Mutating a nanobody against a DUF4259 domain-containing protein

The target was a DUF4259 domain-containing protein, with this sequence: MGTWGSGIYENDSTRDYIDGIIDNISNAVRDIVKRDYMLLHAGMPQSDLFMCYIDLLNAICSRHDLYTSLPDAEVVRKWKAKYMEVWEFTVGECDPAEDYRRERAVVLNESFDNLIALASKKNESTKL

The starting nanobody, numbered sequentially along its chain, was: QVQLQESGGGLVQAGGSLRLSCAASGTIFRRATAGWYRQAPGKERELVASINSRGNTKYADSVKGRFTISRDNAKNTVYLQMNSLKPEDTAVYYCAVIVRDPGRPNQVELYWGQGTQVTVSS

This is the structural model for those sequences.
């Protein structure tokens, strides 16, 4: 069992555990993103839960160097592309207030873009 | 309360055609997204085709070019025209409709029909 620093996650025991949590959340996102157009429709529970998982990944992986356990940025970009494509195509069917639609779009884009930025730090590290 | 009634299933020879219908009641259908799913024995239910309130459609790759979804808002009905049928199209076909949840803003509910059997013999 290795220990390489005094930080909470600078040892094998804690790193194996937290990486398992990050992987489980990432796999939940992968399963939801495969959902068909109607099951991932804006306003469906799976559409909301998708963003809860994205937010959890942001919260966990913004700490320390835990962003290194994220999927590659290209994977996260594909998650965003699929989710936003479905959301933009379906949200009008929910008859939303204009300020809700506009403000929700900002929330969704910021959450994905922050996660992409975290995952991109991983890619920059691996290119060295 | 939304109720969906499918019709038009049956037995057909490979290469044949069927037209499925789904009549909706209890909602403002012209504002709904509708779709057809199918489920073969031992397999997961899969989306075959969908049509939104503006008439925009999406199809599963396995049926593209052979199946056509359409809607008649005056009759509160969605159709699936199935051409060039293959034995692998054999399944129970389910109508599905997404409508706004009147008590929960910006949320929707998905309603299912009871299903209609389509059997394609070789």
């Amino acid at each position: 069992m290795g220990t390489w620093g005094s930080g909470i996650y600078e040892n094998d025991s804690t790193r194996d555990y937290i990486d398992g949590i990050i992987d489980n959340i990432s796999n939940a996102v992968r399963d939801i993103v495969k959902r068909d157009y109607m099951l991932l429709h804006a306003g469906m529970p799976q559409s909301d839960l998708f963003m809860c998982y994205i937010d959890l990944l942001n919260a966990i992986c913004s700490r320390h160097d835990l962003y290194t356990s994220l999927p590659d940025a290209e994977v996260v970009r594909k998650w965003k592309a699929k989710y936003m494509e479905v959301w933009e195509f379906t949200v009008g069917e929910c008859d939303p207030a204009e300020d809700y639609r506009r403000e929700r779009a900002v929330v969704l884009n910021e959450s994905f873009d922050n996660l992409i930025a975290l995952a991109s730090k991983k890619n920059e590290s691996t290119k060295l | 309360q939304v109720q969906l009634q499918e019709s038009g299933g049956g037995l057909v020879q490979a290469g044949g055609s069927l037209r499925l219908s789904c009549a909706a009641s209890g909602t403002i259908f012209r504002r709904a997204t509708a779709g057809w799913y199918r489920q073969a024995p031992g397999k997961e239910r899969e989306l075959v085709a969908s049509i939104n309130s503006r008439g925009n459609t999406k199809y599963a790759d396995s049926v593209k070019g052979r199946f056509t979804i359409s809607r008649d808002n005056a009759k509160n009905t969605v159709y699936l025209q199935m051409n060039s049928l293959k034995p692998e199209d054999t399944a129970v076909y389910y109508c599905a409709v997404i409508v706004r949840d009147p008590g929960r803003p910006n949320q929707v509910e998905l309603y299912w029909g009871q299903g209609t059997q389509v059997t394609v013999s070789s």

Nothing here was measured in an experiment; every structure and binding effect is a computed prediction.

1. We began with A32Y, T33K, S53K and K58I. Binder Ala32 grazed target Glu93, Thr33 and Ser53 hydrogen-bonded to it, and Lys58 lay against target Tyr37 and Phe89 while pairing with Glu85. Predicted binding trailed far behind that of the reference, meaning the best design so far, here the starting one. No reliable pose emerged. Lysine might seem to suit a glutamate, but perhaps could not reproduce the short hydroxyl bonds.

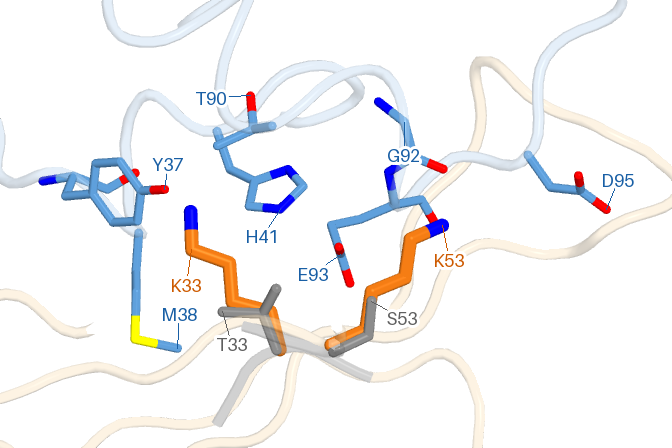
T33K and S53K laid onto the reference pose near target Met38, Glu93 and Asp95, with old side chains gray, new ones orange and target residues blue. Dashes in these pictures mark polar contacts in a single prediction; the text goes by what most predictions agree on, which may be fewer bonds.

2. Next came R31H, T33S and I98G. Binder Arg31 formed a salt bridge with target Asp95, Thr33 bonded to Glu93, and Ile98 rested on Met38 and His41. With these mutations, the binder held the target far less firmly in the model. Its placement was uncertain. Serine retained a hydroxyl, but glycine removed a hydrophobic side chain, plausibly leaving a cavity.

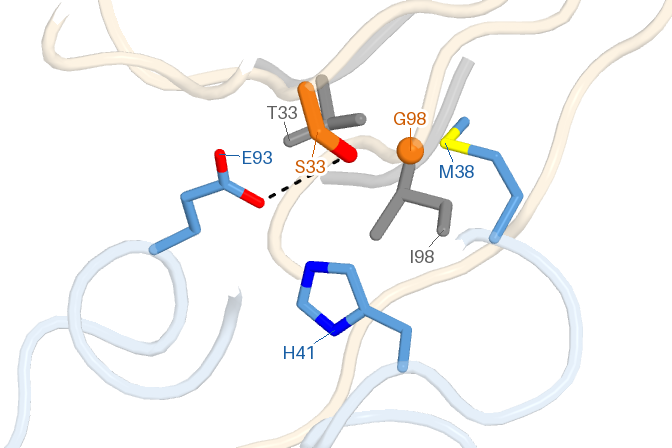
T33S and I98G beside target Met38, His41 and Glu93.

3. T33M, G35S and I98V revisited two of those positions, along with binder Gly35, which just brushed target Met38. Per the model, the combination probably lowered affinity. Met33 reached target Met38, Phe89 and Thr90 but gave up the Glu93 hydrogen bond, Val98 kept only His41, and binder Asn56 left Phe89. The new hydrophobic contacts apparently did not repay these losses.

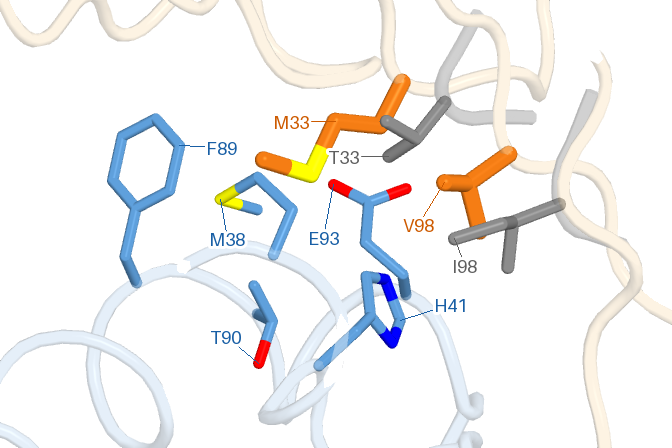
T33M and I98V among target Met38, His41, Phe89, Thr90 and Glu93.

4. We then had N56F, K58T and L110A. Binder Asn56 and Lys58 both touched target Phe89, Lys58 also engaged Tyr37 and Glu85, and Leu110 covered Met44. With these installed, the nanobody was expected to prove a much inferior binder. There was no dependable pose to inspect, though shortening two side chains may have sacrificed packing at separate sites.

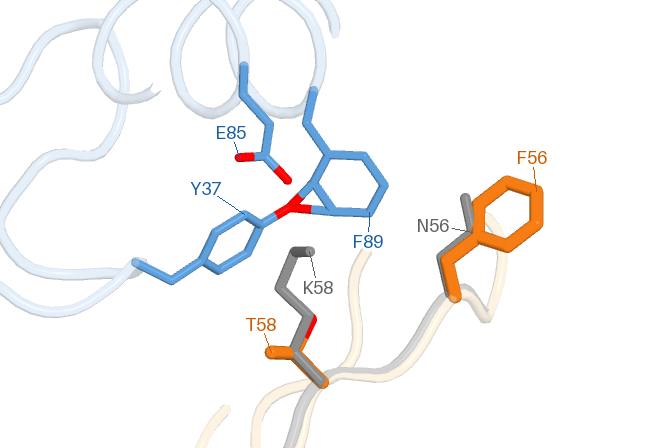
K58T and N56F laid onto the reference pose by target Tyr37, Glu85 and Phe89.

5. A32V, S50T and I98G changed binder Ala32, at the fringe of target Glu93, and Ser50 and Ile98, which both contacted Met38. The variant was predicted to stick far worse than the reference. Thr50 met target Tyr37 and Phe89 instead, Gly98 scarcely reached Met38, and binder Thr33 lost its Glu93 bond. Although binder Leu110 picked up Met38, losing the isoleucine probably left that patch poorly filled.

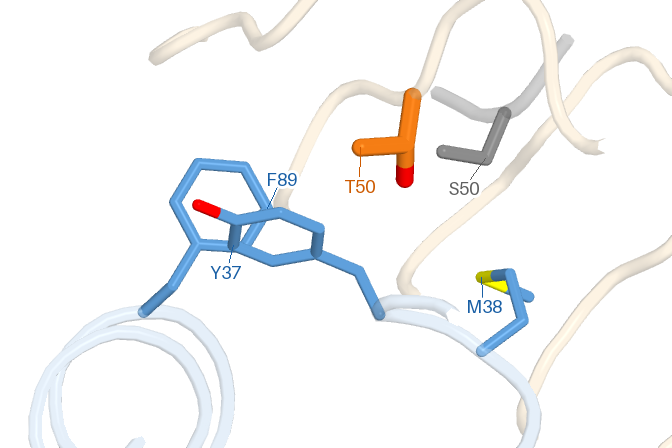
S50T with target Tyr37, Met38 and Phe89.

6. S53D, R54Y and N56T all fell in CDR2, where binder Ser53 hydrogen-bonded to target Glu93, Arg54 formed a salt bridge with it, and Asn56 touched Phe89. Computed binding fell far short of the reference, with no trustworthy pose. Adding a carboxylate and removing a positive charge beside a glutamate could well have caused repulsion.

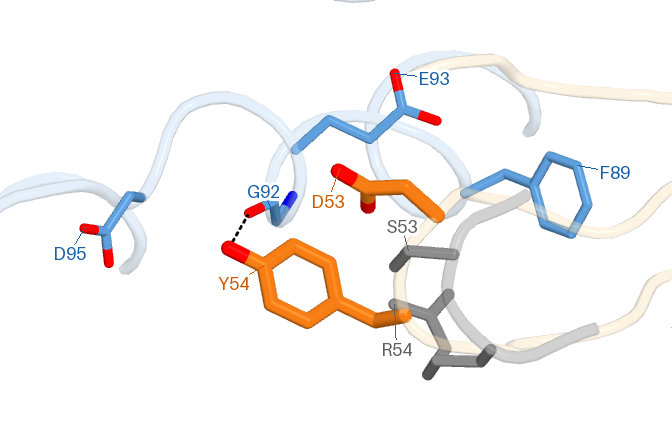
S53D and R54Y near target Phe89, Glu93 and Asp95.

7. G35R, S53L and N106V replaced binder Gly35, close to target Met38; Ser53, bonded to Glu93; and Asn106, against Tyr100. The modelled binder now held the target much less firmly and could not be placed reliably. Arginine may have been too bulky for a glycine site, and leucine offered Glu93 no side-chain hydrogen bond.

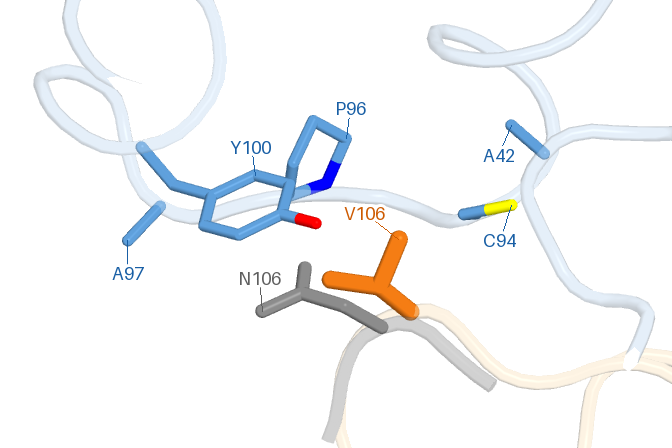
N106V near target Cys94, Pro96 and Tyr100.

8. Next were R31L, Q107L and V108Y. Binder Arg31 paired with target Asp95, Gln107 skimmed Gly43 and Asp48, and Val108 lay on Gly43 and Met44, joined to Gly43 by a hydrogen bond between backbones. Per the model, affinity probably dropped. Neither leucine made a lasting contact. Tyr108 reached target His41, Cys94 and the Glu93 backbone but lost Met44 and the Gly43 bond, suggesting that the ring displaced the loop.

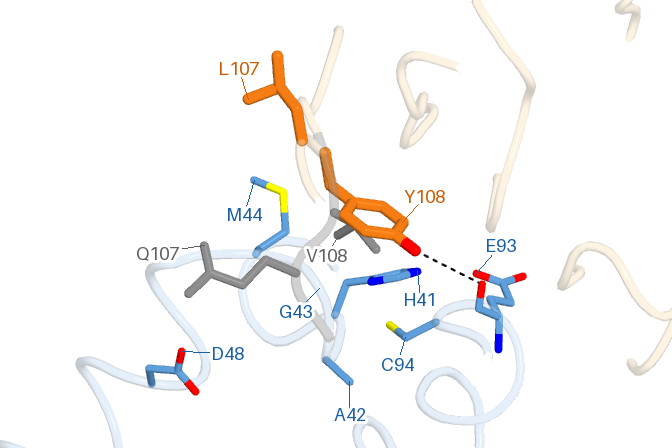
V108Y and Q107L around target His41, Gly43, Met44, Glu93 and Cys94.

9. S50E, K58R, R100Y and N106T touched several patches. Binder Ser50 met target Met38, Lys58 met Tyr37, Phe89 and Glu85, and Asn106 met Tyr100. Binder Arg100 bonded to the target's Cys94 backbone and paired with Asp95. The prediction was for a greatly inferior binder, without a credible pose. Tyrosine could not preserve the salt bridge, one possible cause among several.

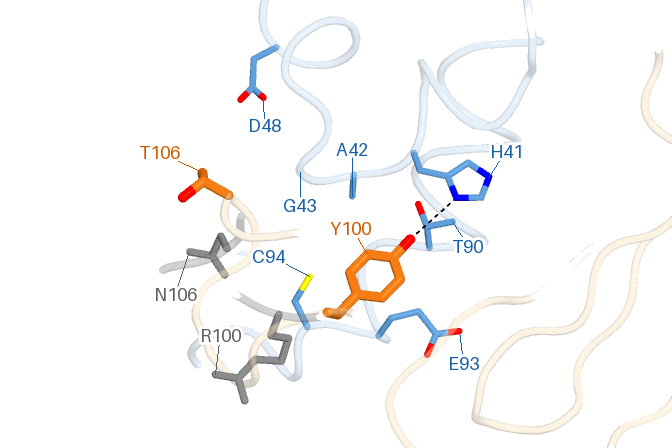
R100Y and N106T near target His41, Glu93 and Cys94.

10. We moved to R30S, A32Q, S53T and N56E. Binder Arg30 had no stable contact, Ala32 grazed target Glu93, Ser53 bonded to it, and Asn56 rested on Phe89. This variant was predicted to stick better than the reference, and all four mutations were carried forward. Thr53 kept a hydrogen bond to Glu93 and added packing, while binder Ser50 gained a hydrogen bond to target Tyr37. Those gains may have outweighed a fainter Phe89 contact at Glu56 and the loss of binder Arg31's salt bridge.

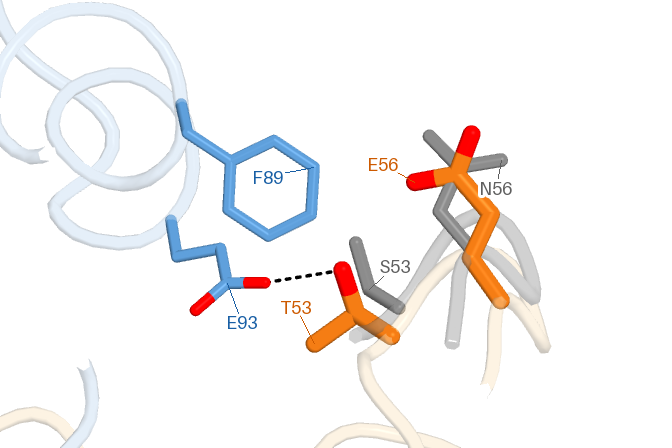
S53T and N56E beside target Phe89 and Glu93.

11. On that new reference came R54A, I98V, Q107L and V108W. Binder Arg54 now bonded to the backbone of target Phe89, Ile98 covered Met38 and His41, Gln107 brushed Gly43, and Val108 sat against His41, Gly43 and Met44. Predicted binding lagged far behind. Trp108 and Val98 actually touched more target residues, but Ala54 made no lasting contact, and binder Ser50 and Asn106 lost target Tyr37 and Tyr100. The bulky indole may have shifted the fit.

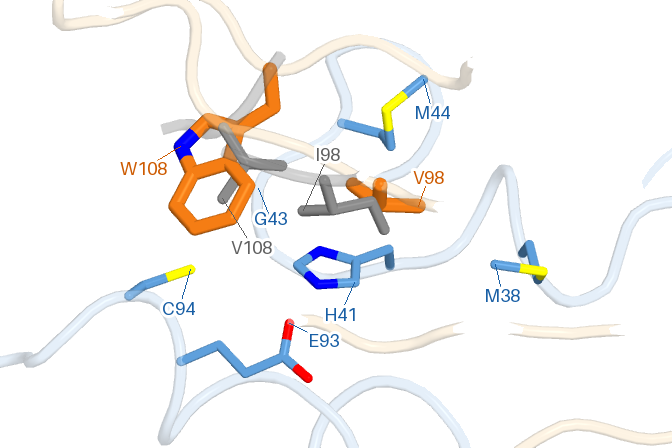
V108W and I98V among target Met38, His41, Gly43, Met44 and Glu93.

12. T53R, G103R and N106L altered binder Thr53, bonded to target Glu93; Gly103, without a stable partner; and Asn106, against Tyr100. In the model, the binder held the target more firmly, and this variant became the reference. Arg53 bonded to the target's Gly92 backbone, held Glu93 through its own backbone, and formed a salt bridge with Asp95. Leu106 spanned target Pro96 and Tyr100, while Arg103 made no lasting contact. Both arginine's reach into an acidic patch and leucine's fit against two rings could have helped.

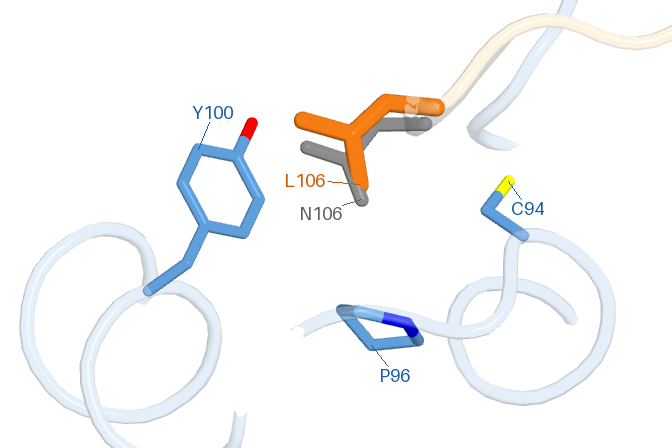
N106L with target Cys94, Pro96 and Tyr100.

13. Then came Q32S, T33K and S50H. Binder Gln32 by now leaned on target Glu93, Thr33 bonded to it through backbone and side chain while touching Tyr37 and Met38, and Ser50 bonded to target Tyr37. Per the model, affinity probably fell sharply, and no convincing pose remained. Larger residues at 33 and 50 may have crowded sites suited to small hydroxyl side chains.

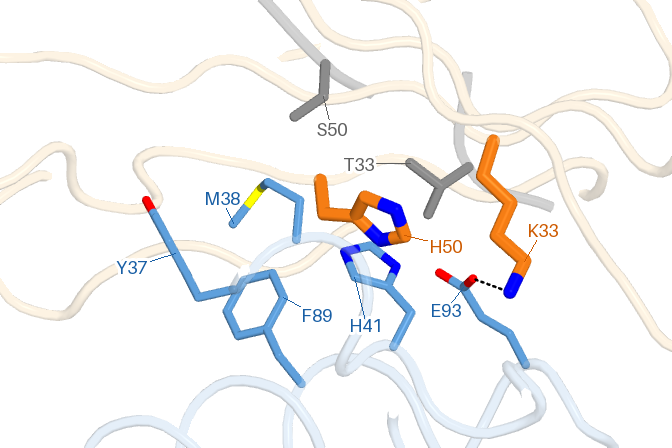
T33K and S50H near target Tyr37, Met38, Phe89 and Glu93.

14. Q32G, T33P and Q107L changed the same two binder contacts with target Glu93, plus Gln107 at the edge of Gly43. With these installed, the nanobody was expected to be a far inferior binder. Its pose was unresolved. Proline has neither a hydroxyl nor a backbone NH, so it probably disrupted the bonding to Glu93.

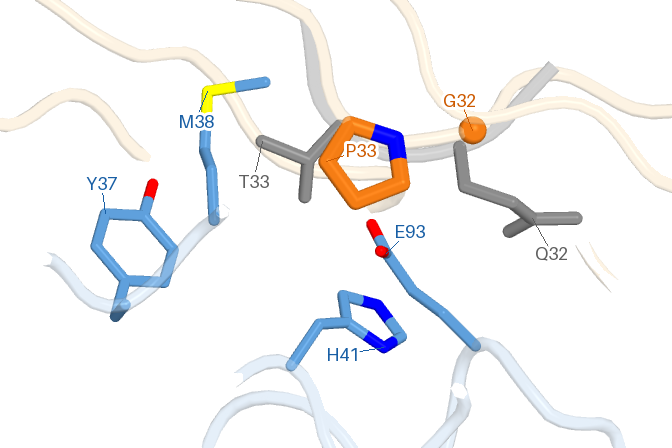
T33P and Q32G laid onto the reference pose by target Tyr37, Met38 and Glu93.

15. S50A, R53F, V97M and V108A replaced binder Ser50, bonded to target Tyr37; Arg53, engaging Gly92, Glu93 and Asp95; Val97, without a stable contact; and Val108, on His41, Gly43 and Met44. The variant was predicted to stick far worse than the reference. Ala50 lost the Tyr37 bond, Phe53 retained only Glu93, and Ala108 merely touched Gly43. Binder Arg100 also lost its Asp95 salt bridge, so the damage was probably spread across the interface.

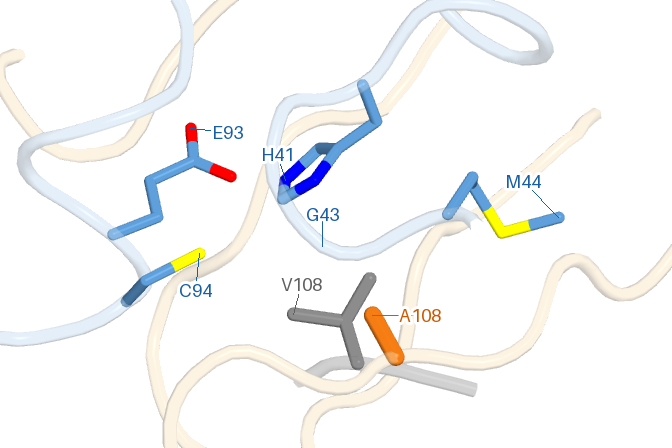
V108A with target His41, Gly43 and Met44.

The best design overall was variant 12, carrying R30S, A32Q, S53R, N56E, G103R and N106L relative to the start. It was predicted to bind far better than the starting nanobody, with a confidently modelled interface.

Its sequence was: QVQLQESGGGLVQAGGSLRLSCAASGTIFSRQTAGWYRQAPGKERELVASINRRGETKYADSVKGRFTISRDNAKNTVYLQMNSLKPEDTAVYYCAVIVRDPRRPLQVELYWGQGTQVTVSS

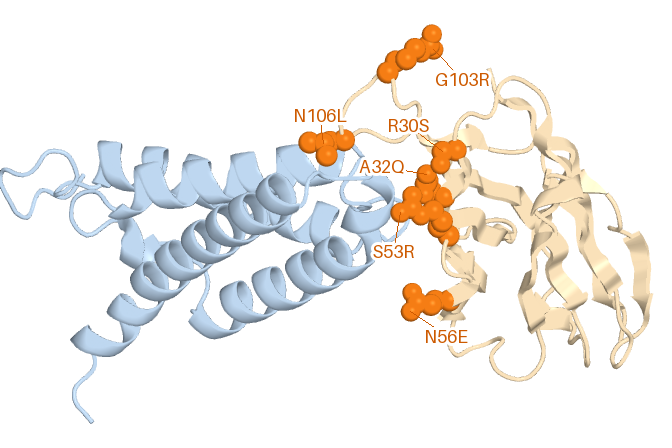
The whole final complex, with the target pale blue, the binder pale orange and side chains that differ from the start as orange spheres.

So what did this target want? Mutations always came in groups, so single-position preferences remain inferences. At the target's acidic stretch around Glu93 and Asp95, the predictions favored hydrogen-bond donors and well-placed positive charge: binder Thr33, Arg53 and Arg100. Charge alone was no guarantee, since variants with lysine at 33 or 53 fared badly.

Around target Met38, His41, Gly43 and Met44, they favored medium-sized aliphatic residues, namely binder Ile98, Val108 and Leu110, with the backbone bond from 108 to Gly43 intact. Binder Leu106 suited target Pro96 and Tyr100. Target Tyr37 was served by the small hydroxyl side chain of binder Ser50 and by Lys58, which also covered Phe89, while the binder's framework residues Tyr37 and Leu47 rested against target Asp36 and Met38.

The predictions argued against replacing binder Thr33 or Ser50, shrinking Ile98, putting an aromatic ring or alanine at 108, and presenting an acidic or purely hydrophobic side chain at 53.